The target is 2-amino-4-hydroxy-6-hydroxymethyldihydropteridine pyrophosphokinase from Flavobacteriales, an enzyme of folate biosynthesis; the sequence shown may be only one domain of it.

Target sequence: MEKELNKVVLSLGSNMGKRRENLTLAYRYVEKYIGKILQSSALYENPSQGFDSKNDFINSCIAIETTYQCREVLNKIHLIEQSMGRKRTTEGYEDRIIDIDIIFYRDQIVDEDGLKVPHPKYHERDFVLIPLKELNFLTDPRERFQASN

The binder is a 73-residue helical minibinder.

Starting binder: MDERLRRVIARYPGFDPEVAAFNIEFIADELDEELTEETIERLMAEAQRIKEEQGPDDNGARAFRELIRRLLQ

Predicted complex (target, then binder):
């Protein structure tokens, strides 16, 4: 039996350093260590109001296919983020060289220790919703399956 | 971790071993170079020089991002 390919949607962001280069590097890491990128959204920016634009985020979403399970994808994301220099502070406020979240993993609903998919707050985040609309790749299984019942 | 990576990276205490191993494996593969102790030592030495230029701050990831920029762009 050949391995099935799992469809995944990731959200990416950077507000530190060379933001576009950070996303490009993250895409290369994702393709090498997680799976093939099938689609990518445009890059979205929230410009500052006359201050240093280096603090504005650039965000995107990508659709990928992978042979890995959801937990394995999460573990690889954490390794990519760590390898790119993402820090965690005790105060929780920091610029992010890279931030990668799993938005959807197949049609699965996952609620495990440290892993919730679909991402529990994606509906509240325009920086996710706007690029996500471009993909038309996966839909929220909680909404689709509920509607069909 | 590959034992060759562990041995060489251990000589560079300013780097997180997992960060260094990850980036070295990535760079070597992108350059189509075999992962030999010579290649690992060369990449670690270059990352160390960049880290010294940039000043102390992190687990070496910033140095590797700059090294990647120099070698792969």

The site is mostly helical. One stretch of target residues runs from E21 to Y33 and offers L25, Y29 and Y33 among the charges of R28 and K32. A second, L79 to M84, adds L79, I80, Q82 and S83. K18, G85, K87 and I97 lie in loops around the edge. The starting binder covered this surface mainly with its helix 2, where F22 and F26 packed on the target, N23 hydrogen-bonded, and D29 and E30 paired with target K32 and R28. Helix 4 added R65.

Structures and outcomes alike were computed: each effect came from comparing how a structure prediction model scored the interfaces, and nothing was measured. Each variant was built on the current lead, meaning the best design up to that point, which at first was the starting binder.

## Trial 1: R65E and R69A

After R65E and R69A, the binder was predicted to show a large loss in affinity relative to the current lead, which stayed as it was. In helix 4, R65 had hydrogen-bonded to the backbone of target M84 and packed on target M84 and I97, while R69 sat near the like charge of target K18. The variant had no reliable predicted placement, so its new contacts can't be read. Reversing the charge at 65 probably disturbed that anchor, but the pair was not separated.

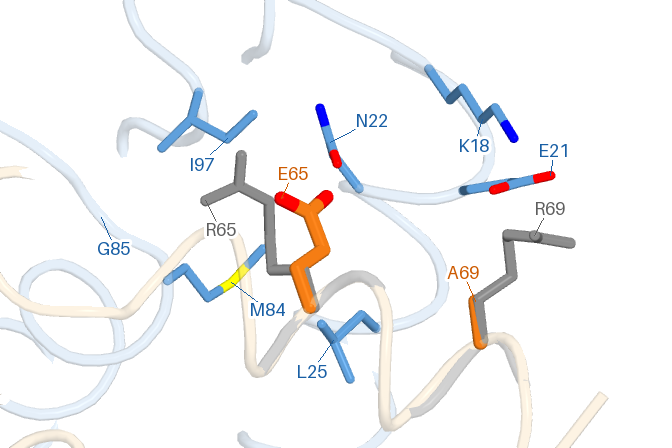
R65E and R69A laid onto the earlier design's pose, with the old side chains gray, the new ones orange, and target residues including K18, N22, M84 and I97 blue. Here and below, any dashes link polar atoms that lie close in one sampled model; the text goes by what most predictions agree on, which may be fewer bonds.

## Trial 2: F22M and R62Q

As long as F22M and R62Q were included, the binder was predicted to outbind the current lead by a wide margin, and both were carried forward. M22, in helix 2, kept F22's packing on target Y29, Y33, L79, I80 and S83, and its backbone gained a hydrogen bond to target Y33. Q62 made only loose contact near target M84 and K87. Elsewhere, R65 let go of M84 and I97 and hydrogen-bonded to target N22 instead. Flexible methionine may suit this pocket better than a rigid ring, though R62Q could have contributed.

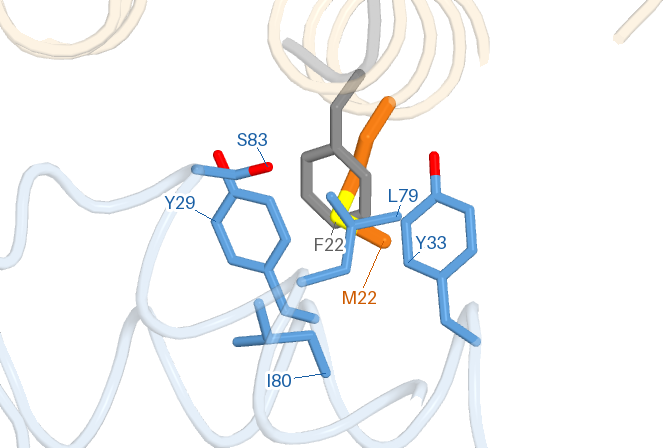
F22M beside target Y29, Y33, L79, I80 and S83.

## Trial 3: F26L and R65S

Record for F26L and R65S. Predicted outcome: a large loss of affinity, with the current lead retained. F26, in helix 2, had packed on target L25, R28, Y29, K32 and Y33, with a backbone hydrogen bond to Y33. L26 kept only R28, Y29 and K32, and the backbone bond went too. S65 lost R65's hydrogen bond to target N22 and its packing on L25, leaving a faint contact with M84. Both new side chains are smaller, which probably left the surface less well covered; the two losses can't be ranked.

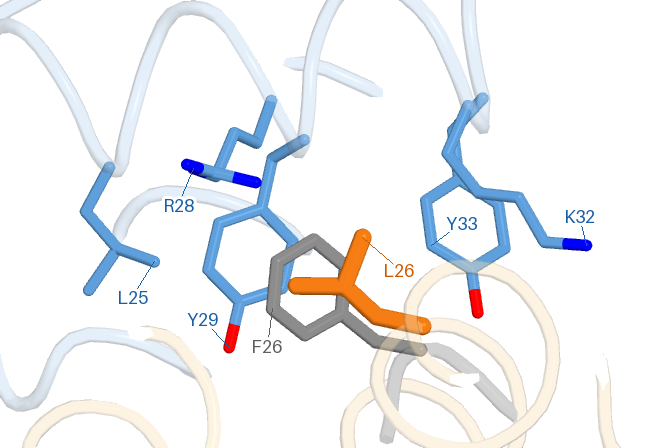
F26L beside target L25, R28, Y29, K32 and Y33.

## Trial 4: L5M and R69E

Quick pass on L5M and R69E: predicted to help binding, by a plain margin, so both joined the current lead. Position 5, in helix 1, had no steady target contact before or after. In helix 4, R69 had put a positive charge near target K18; E69 put a negative one there, though it touched K18 only lightly and formed no steady salt bridge. Relief of the like-charge clash is a plausible reason. The contacts give L5M no visible role.

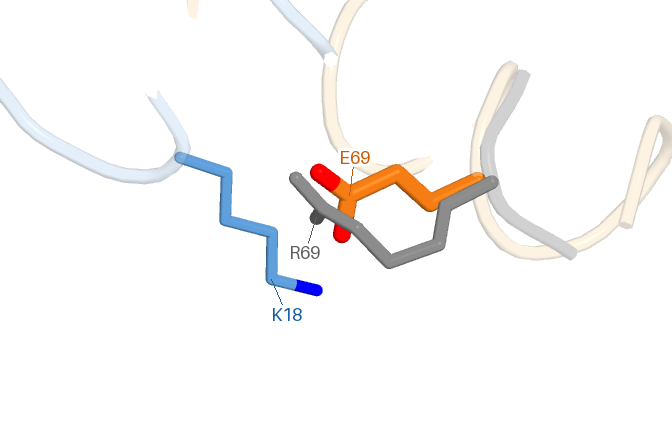
R69E beside target K18.

## Trial 5: E25D and E30K

Summary for E25D and E30K: a large predicted setback, and neither was kept. D25 actually gained contacts in helix 2: a salt bridge with target K32, plus a hydrogen bond to and packing on target Y33. K30, however, replaced E30's salt bridge with target R28 by a like charge packed against it. D29 lost its salt bridge with K32, and F26 its packing on Y33. Repulsion at R28 is the likeliest cost, though the paired substitutions leave this open.

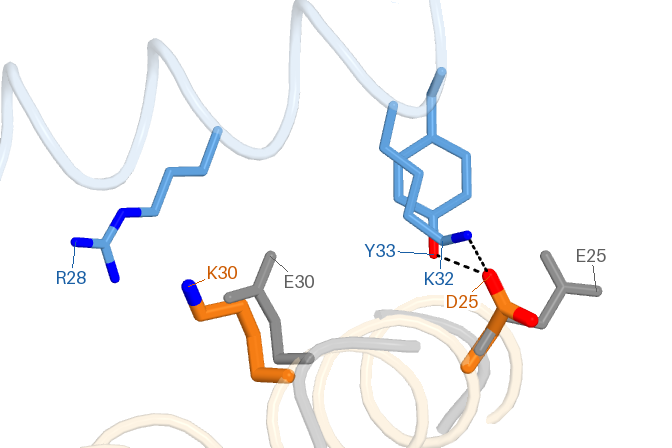
E25D and E30K beside target R28, K32 and Y33.

## Trial 6: V19A and E30Y

After V19A and E30Y, the binder was predicted to show parity in affinity with the current lead, which was left unchanged. A19, in helix 2, still packed on target Q82 and S83, as V19 had. Y30 gave up the salt bridge with target R28 and kept only a light contact, while D16 gained a hydrogen bond to target Q82. That gain may have offset the lost salt bridge, but the contacts don't settle it.

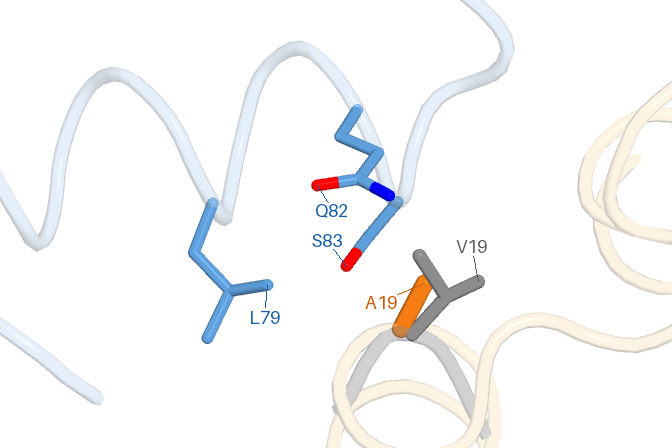
V19A beside target L79, Q82 and S83.

## Trial 7: F26Y and E69K

As long as F26Y and E69K were included, the binder was predicted to underperform the current lead by a wide margin, so F26 and E69 stayed. F26 had packed among target L25, R28, Y29 and Y33, with its backbone bonded to Y33; E69 lay loosely near target K18. The model could not place the variant with confidence, so no new contacts can be described. Tyrosine brings a polar hydroxyl to a closely packed position, a possible cause, while K69 restored a positive charge near K18.

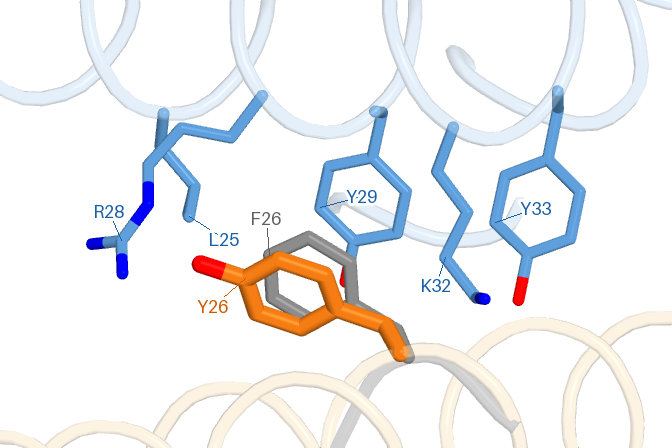
F26Y laid onto the earlier design's pose, beside target L25, R28, Y29, K32 and Y33.

## Trial 8: M22F and E69K

Record for M22F and E69K. Predicted outcome: a large loss of affinity, with no change to the current lead. F22 still packed on target Y29, Y33, I80 and S83 but lost L79 and the backbone hydrogen bond to Y33. F26's backbone bond to Y33 went as well. K69 sat near the like charge of target K18, yet gained a salt bridge with target E21. R65 returned to the M84 backbone and I97, much as in the starting binder. The result agrees with trial 2 that the ring fits less well at 22, although E69K came with it.

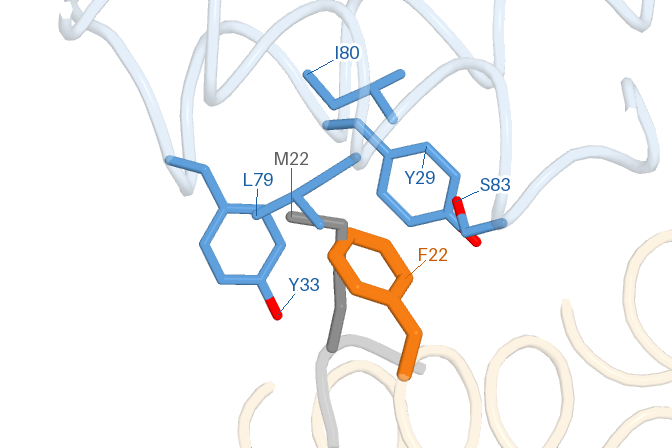
M22F beside target Y29, Y33, L79, I80 and S83.

## Trial 9: N23L and R65E

Quick pass on N23L and R65E: predicted to hurt binding badly, so the current lead kept N23 and R65. The N23 side chain, in helix 2, had hydrogen-bonded to target Y29 and to the backbone of target S83. R65 had bonded to target N22 and packed on L25. No trustworthy placement emerged for the variant. Leucine's side chain cannot form hydrogen bonds, which probably mattered, but E65 had also been present in the poor result of trial 1.

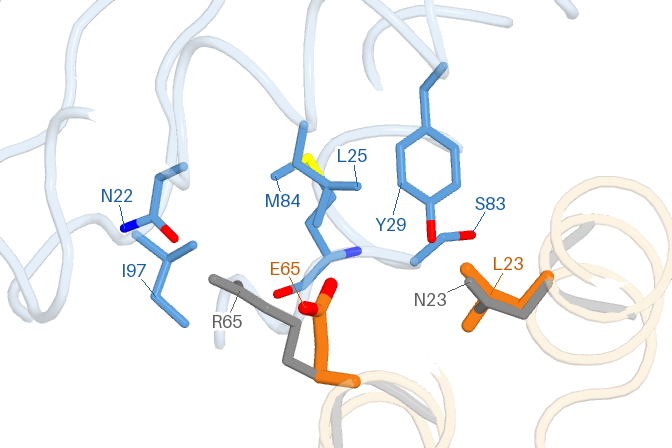
N23L and R65E laid onto the earlier design's pose, with target N22, L25, Y29, S83 and M84 among the residues drawn.

## Trial 10: N59E and E66R

Summary for N59E and E66R: a plain predicted improvement, and both were carried forward. N59, in a loop, had only grazed target Q82; E59 hydrogen-bonded to it and packed on it. D16 also bonded to Q82, E25 to target Y33, and D58 packed on target K87, while A61 lost its packing on S83. Glutamate's extra length probably helped it reach Q82. Position 66, in helix 4, had no steady target contact with either residue, so the contacts don't show what E66R contributed.

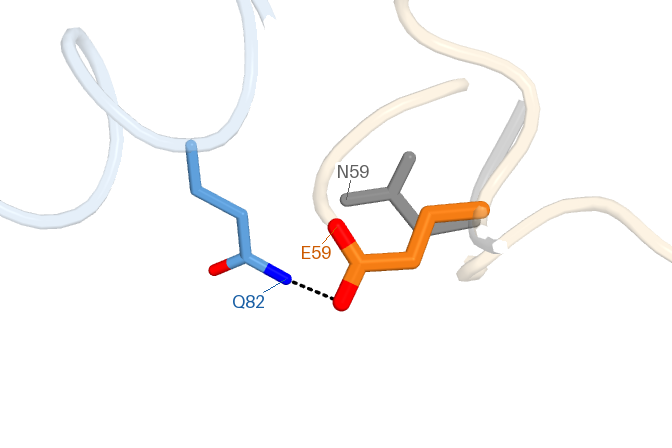
N59E beside target Q82.

## Trial 11: A61I and L72E

After A61I and L72E, the binder was predicted to show a large loss in affinity relative to the current lead, and neither was adopted. A61, in helix 4, had rested lightly near target Q82, S83, M84 and G85; I61 stayed just as loose and lost M84. L72's faint contact with target R28 vanished with E72. Nearby, M22 stopped packing on S83, N23 lost its bond to the S83 backbone, and D16 its bond to Q82. Isoleucine's added bulk may have disturbed the fit around S83, though L72E is not ruled out.

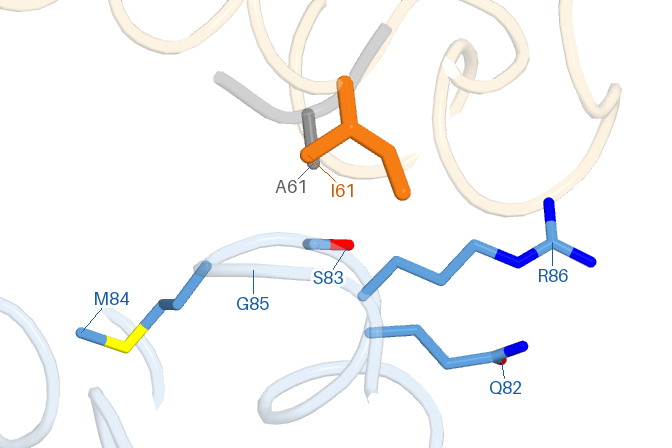
A61I beside target Q82, S83, M84, G85 and R86.

## Trial 12: N23D and F26Y

As long as N23D and F26Y were included, the binder was predicted to fall far short of the current lead, which remained in place. Before, N23 had bonded to target Y29 and the S83 backbone, and F26 had packed on target L25, R28, Y29, K32 and Y33. Again, no dependable placement was predicted. Aspartate is close to asparagine in size but adds a negative charge, which may not suit N23's bonding role; Y26 could equally be responsible.

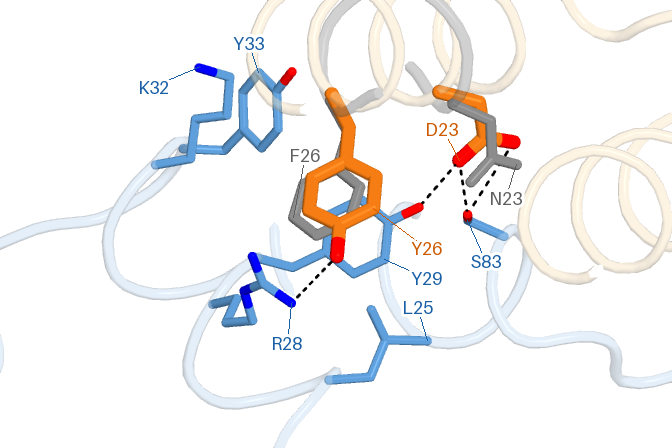
N23D and F26Y beside target L25, R28, Y29, K32, Y33 and S83.

## Trial 13: F26Y and D29E

Record for F26Y and D29E. Predicted outcome: a large loss of affinity, so F26 and D29 were retained. D29, in helix 2, had packed on target K32 and formed a salt bridge with it; glutamate keeps the charge but is longer. The variant's placement was too uncertain to read. Y26 had now appeared with three different partners, each time with a large predicted loss. That points to the added hydroxyl as a shared cause, without isolating it.

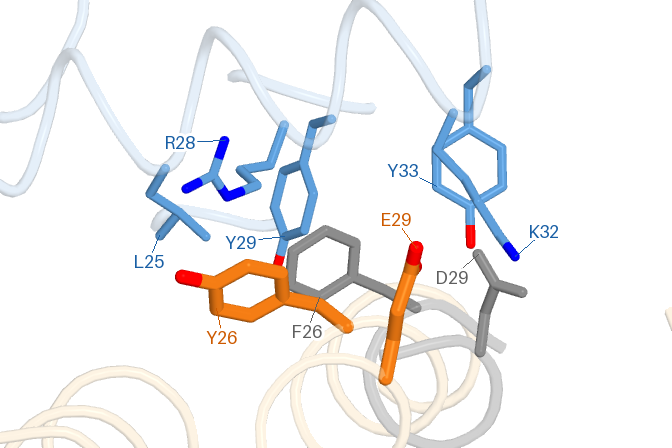
F26Y and D29E beside target L25, R28, Y29, K32 and Y33.

## Trial 14: Q54R and R70E

Quick pass on Q54R and R70E: predicted to be binding-neutral, and the current lead was not replaced. Position 54, in helix 3, and position 70, in helix 4, had no steady target contact before or after, which fits the small effect. Some contacts did shift: Q62 packed on target K87, while D58 lost that packing and D16 and E59 lost their hydrogen bonds to target Q82. The contacts don't explain why those losses cost so little.

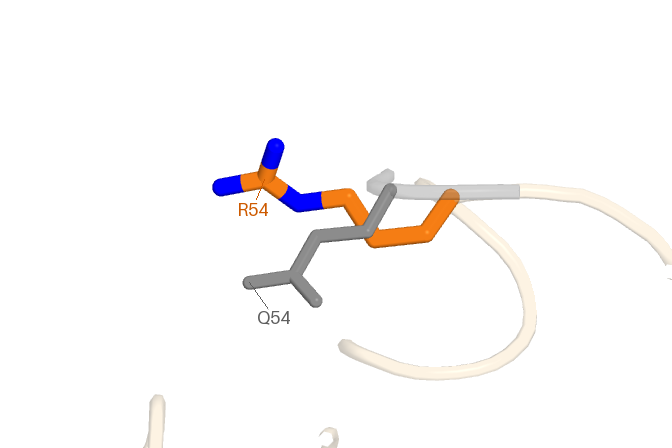
Q54R, with no target residue close enough to be drawn.

## Trial 15: E18L and D58E

Summary for E18L and D58E: a plain predicted setback, with neither carried forward. L18, in helix 2, packed on target L79 just as E18 had. D58, in a loop, had packed on target K87 and formed a salt bridge with it, but E58 made no steady contact. D16 and E59 also lost their contacts with target Q82. Since glutamate has the same charge as aspartate, its extra length may have been what suited K87 poorly.

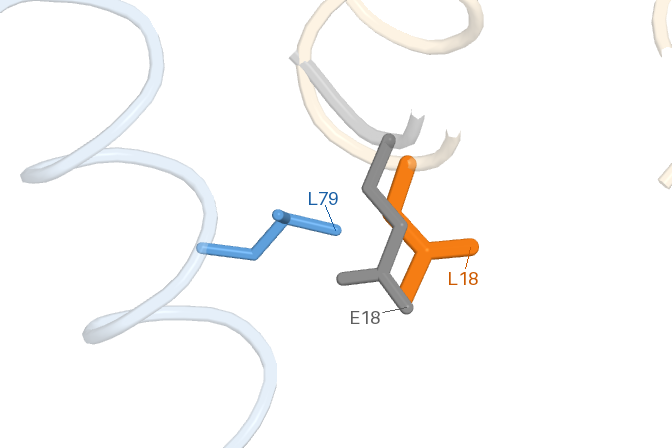
E18L beside target L79.

## Trial 16: M22K and L72R

After M22K and L72R, the binder was predicted to show a large loss in affinity relative to the current lead, which kept M22 and L72. M22 had packed on target Y29, Y33, L79, I80 and S83, with its backbone bonded to Y33. L72 had only light contact with target R28. The variant could not be placed reliably. A charged lysine is a poor match for so greasy a pocket, a likely cause, though R72 also brought a positive charge towards R28.

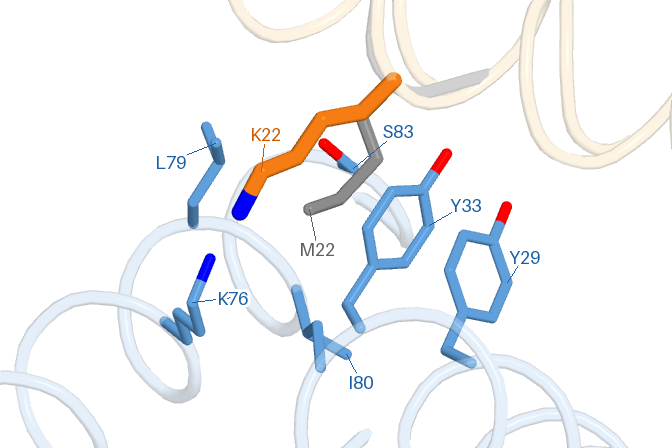
M22K laid onto the earlier design's pose, beside target Y29, Y33, K76, L79, I80 and S83.

## Trial 17: E25N and E59K

As long as E25N and E59K were included, the binder was predicted to underperform the current lead by a wide margin, so both glutamates stayed. N25 lost E25's hydrogen bond to target Y33 and only skimmed K32 and Y33. K59 kept the bond to target Q82 but not the packing. F26 lost its packing on Y33, D58 its packing on K87, and D16 its bond to Q82; Q62 gained a bond to the G85 backbone. Asparagine, shorter and uncharged, probably served less well beside K32 and Y33, but the share due to K59 is unknown.

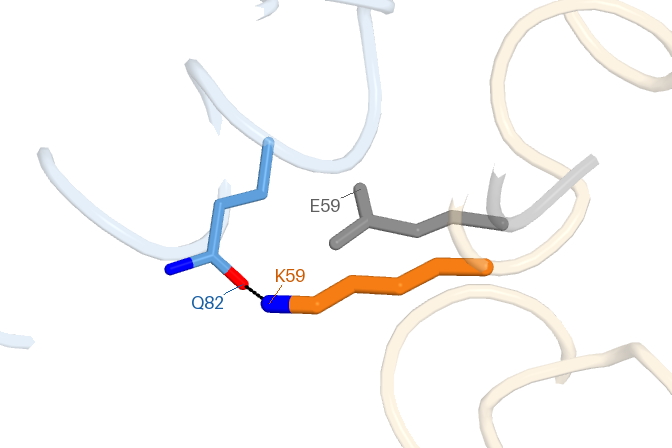
E59K beside target Q82.

## Trial 18: V19L and N23V

Record for V19L and N23V. Predicted outcome: a large loss of affinity, with the current lead unchanged. L19 packed on target Q82 and S83 as V19 had. V23 packed on S83 but lost both of N23's hydrogen bonds, to target Y29 and to the S83 backbone. R65 picked up packing on M84 and G85, while M22 lost S83. Valine's side chain cannot hydrogen-bond, so position 23 is the likelier source of the loss, though V19L was not tried alone.

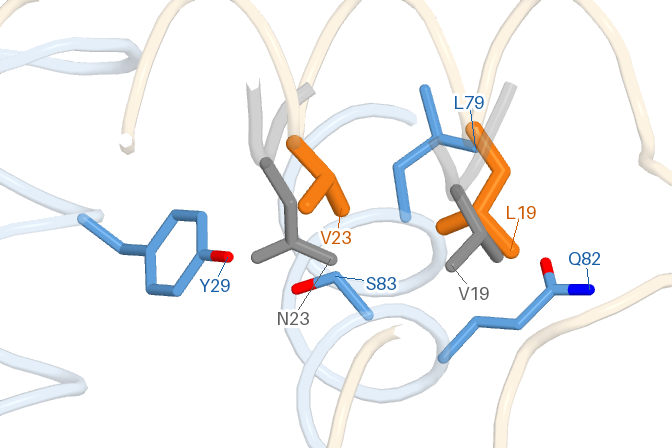
V19L and N23V beside target Y29, L79, Q82 and S83.

## Trial 19: R65L and L72M

Quick pass on R65L and L72M: predicted to hurt binding, by a plain margin, and neither was kept. L65 packed on target M84 but gave up R65's hydrogen bond to target N22 and its packing on L25. M72 touched target R28 as lightly as L72 had. E25 lost its bond to Y33, and D58 its packing on K87. Leucine's inability to hydrogen-bond to N22 is the simplest explanation.

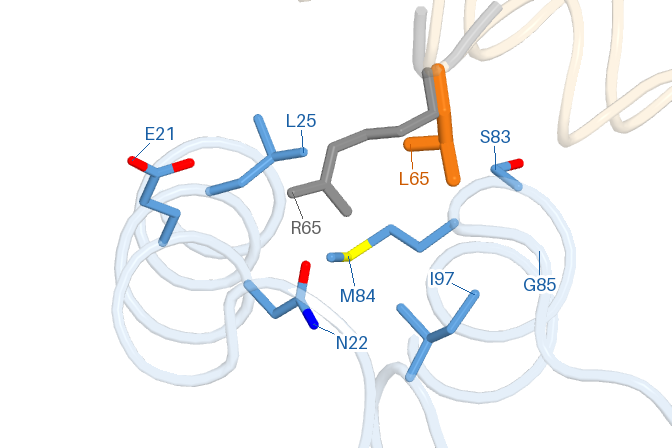
R65L beside target N22, L25, S83, M84 and I97, among others.

## The best design

The overall best was the variant from trial 10, which combined F22M, R62Q, L5M, R69E, N59E and E66R. It was predicted to bind far better than the starting binder; whether it binds at all is unknown.

Final binder: MDERMRRVIARYPGFDPEVAAMNIEFIADELDEELTEETIERLMAEAQRIKEEQGPDDEGAQAFRRLIERLLQ

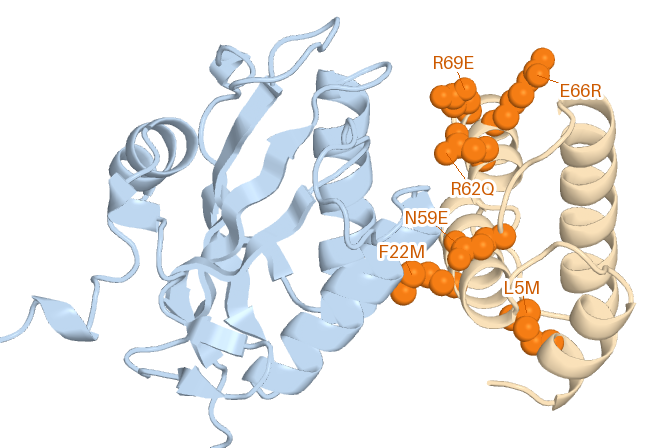
The whole final complex, with the target pale blue, the binder pale orange, and the side chains that differ from the starting binder shown as orange spheres.

## What this target favors in a binder

The predictions favored a binder whose helix 2 carries most of the interface. At 22, they favored a flexible, uncharged methionine against target Y29, Y33, L79 and I80; phenylalanine and lysine both did worse, each in a pair. At 26, they favored phenylalanine on target L25, Y29 and Y33, over smaller leucine or more polar tyrosine. At 23, asparagine's hydrogen bonds to Y29 and the S83 backbone looked hard to replace: leucine, aspartate and valine all came with large predicted losses.

Around this core, acidic residues suited the target's positive charges: D29 at K32, D58 at K87 and, less strictly, E30 at R28, where tyrosine was tolerated but lysine was not. E25 beside Y33 and K32 was also best left alone. In helix 4, arginine at 65 outdid glutamate, serine and leucine, and a negative residue at 69 seemed preferable to a positive one near K18. E59 appeared useful for reaching Q82. Position 19 accepted alanine, so it looked less demanding.

The predictions advise against adding positive charge near R28 or K18, polarity or charge in the pocket around Y29 and Y33, and perhaps bulk at 61. Because every variant carried two substitutions, these are well-supported leanings at positions 23, 26 and 65, and looser ones elsewhere.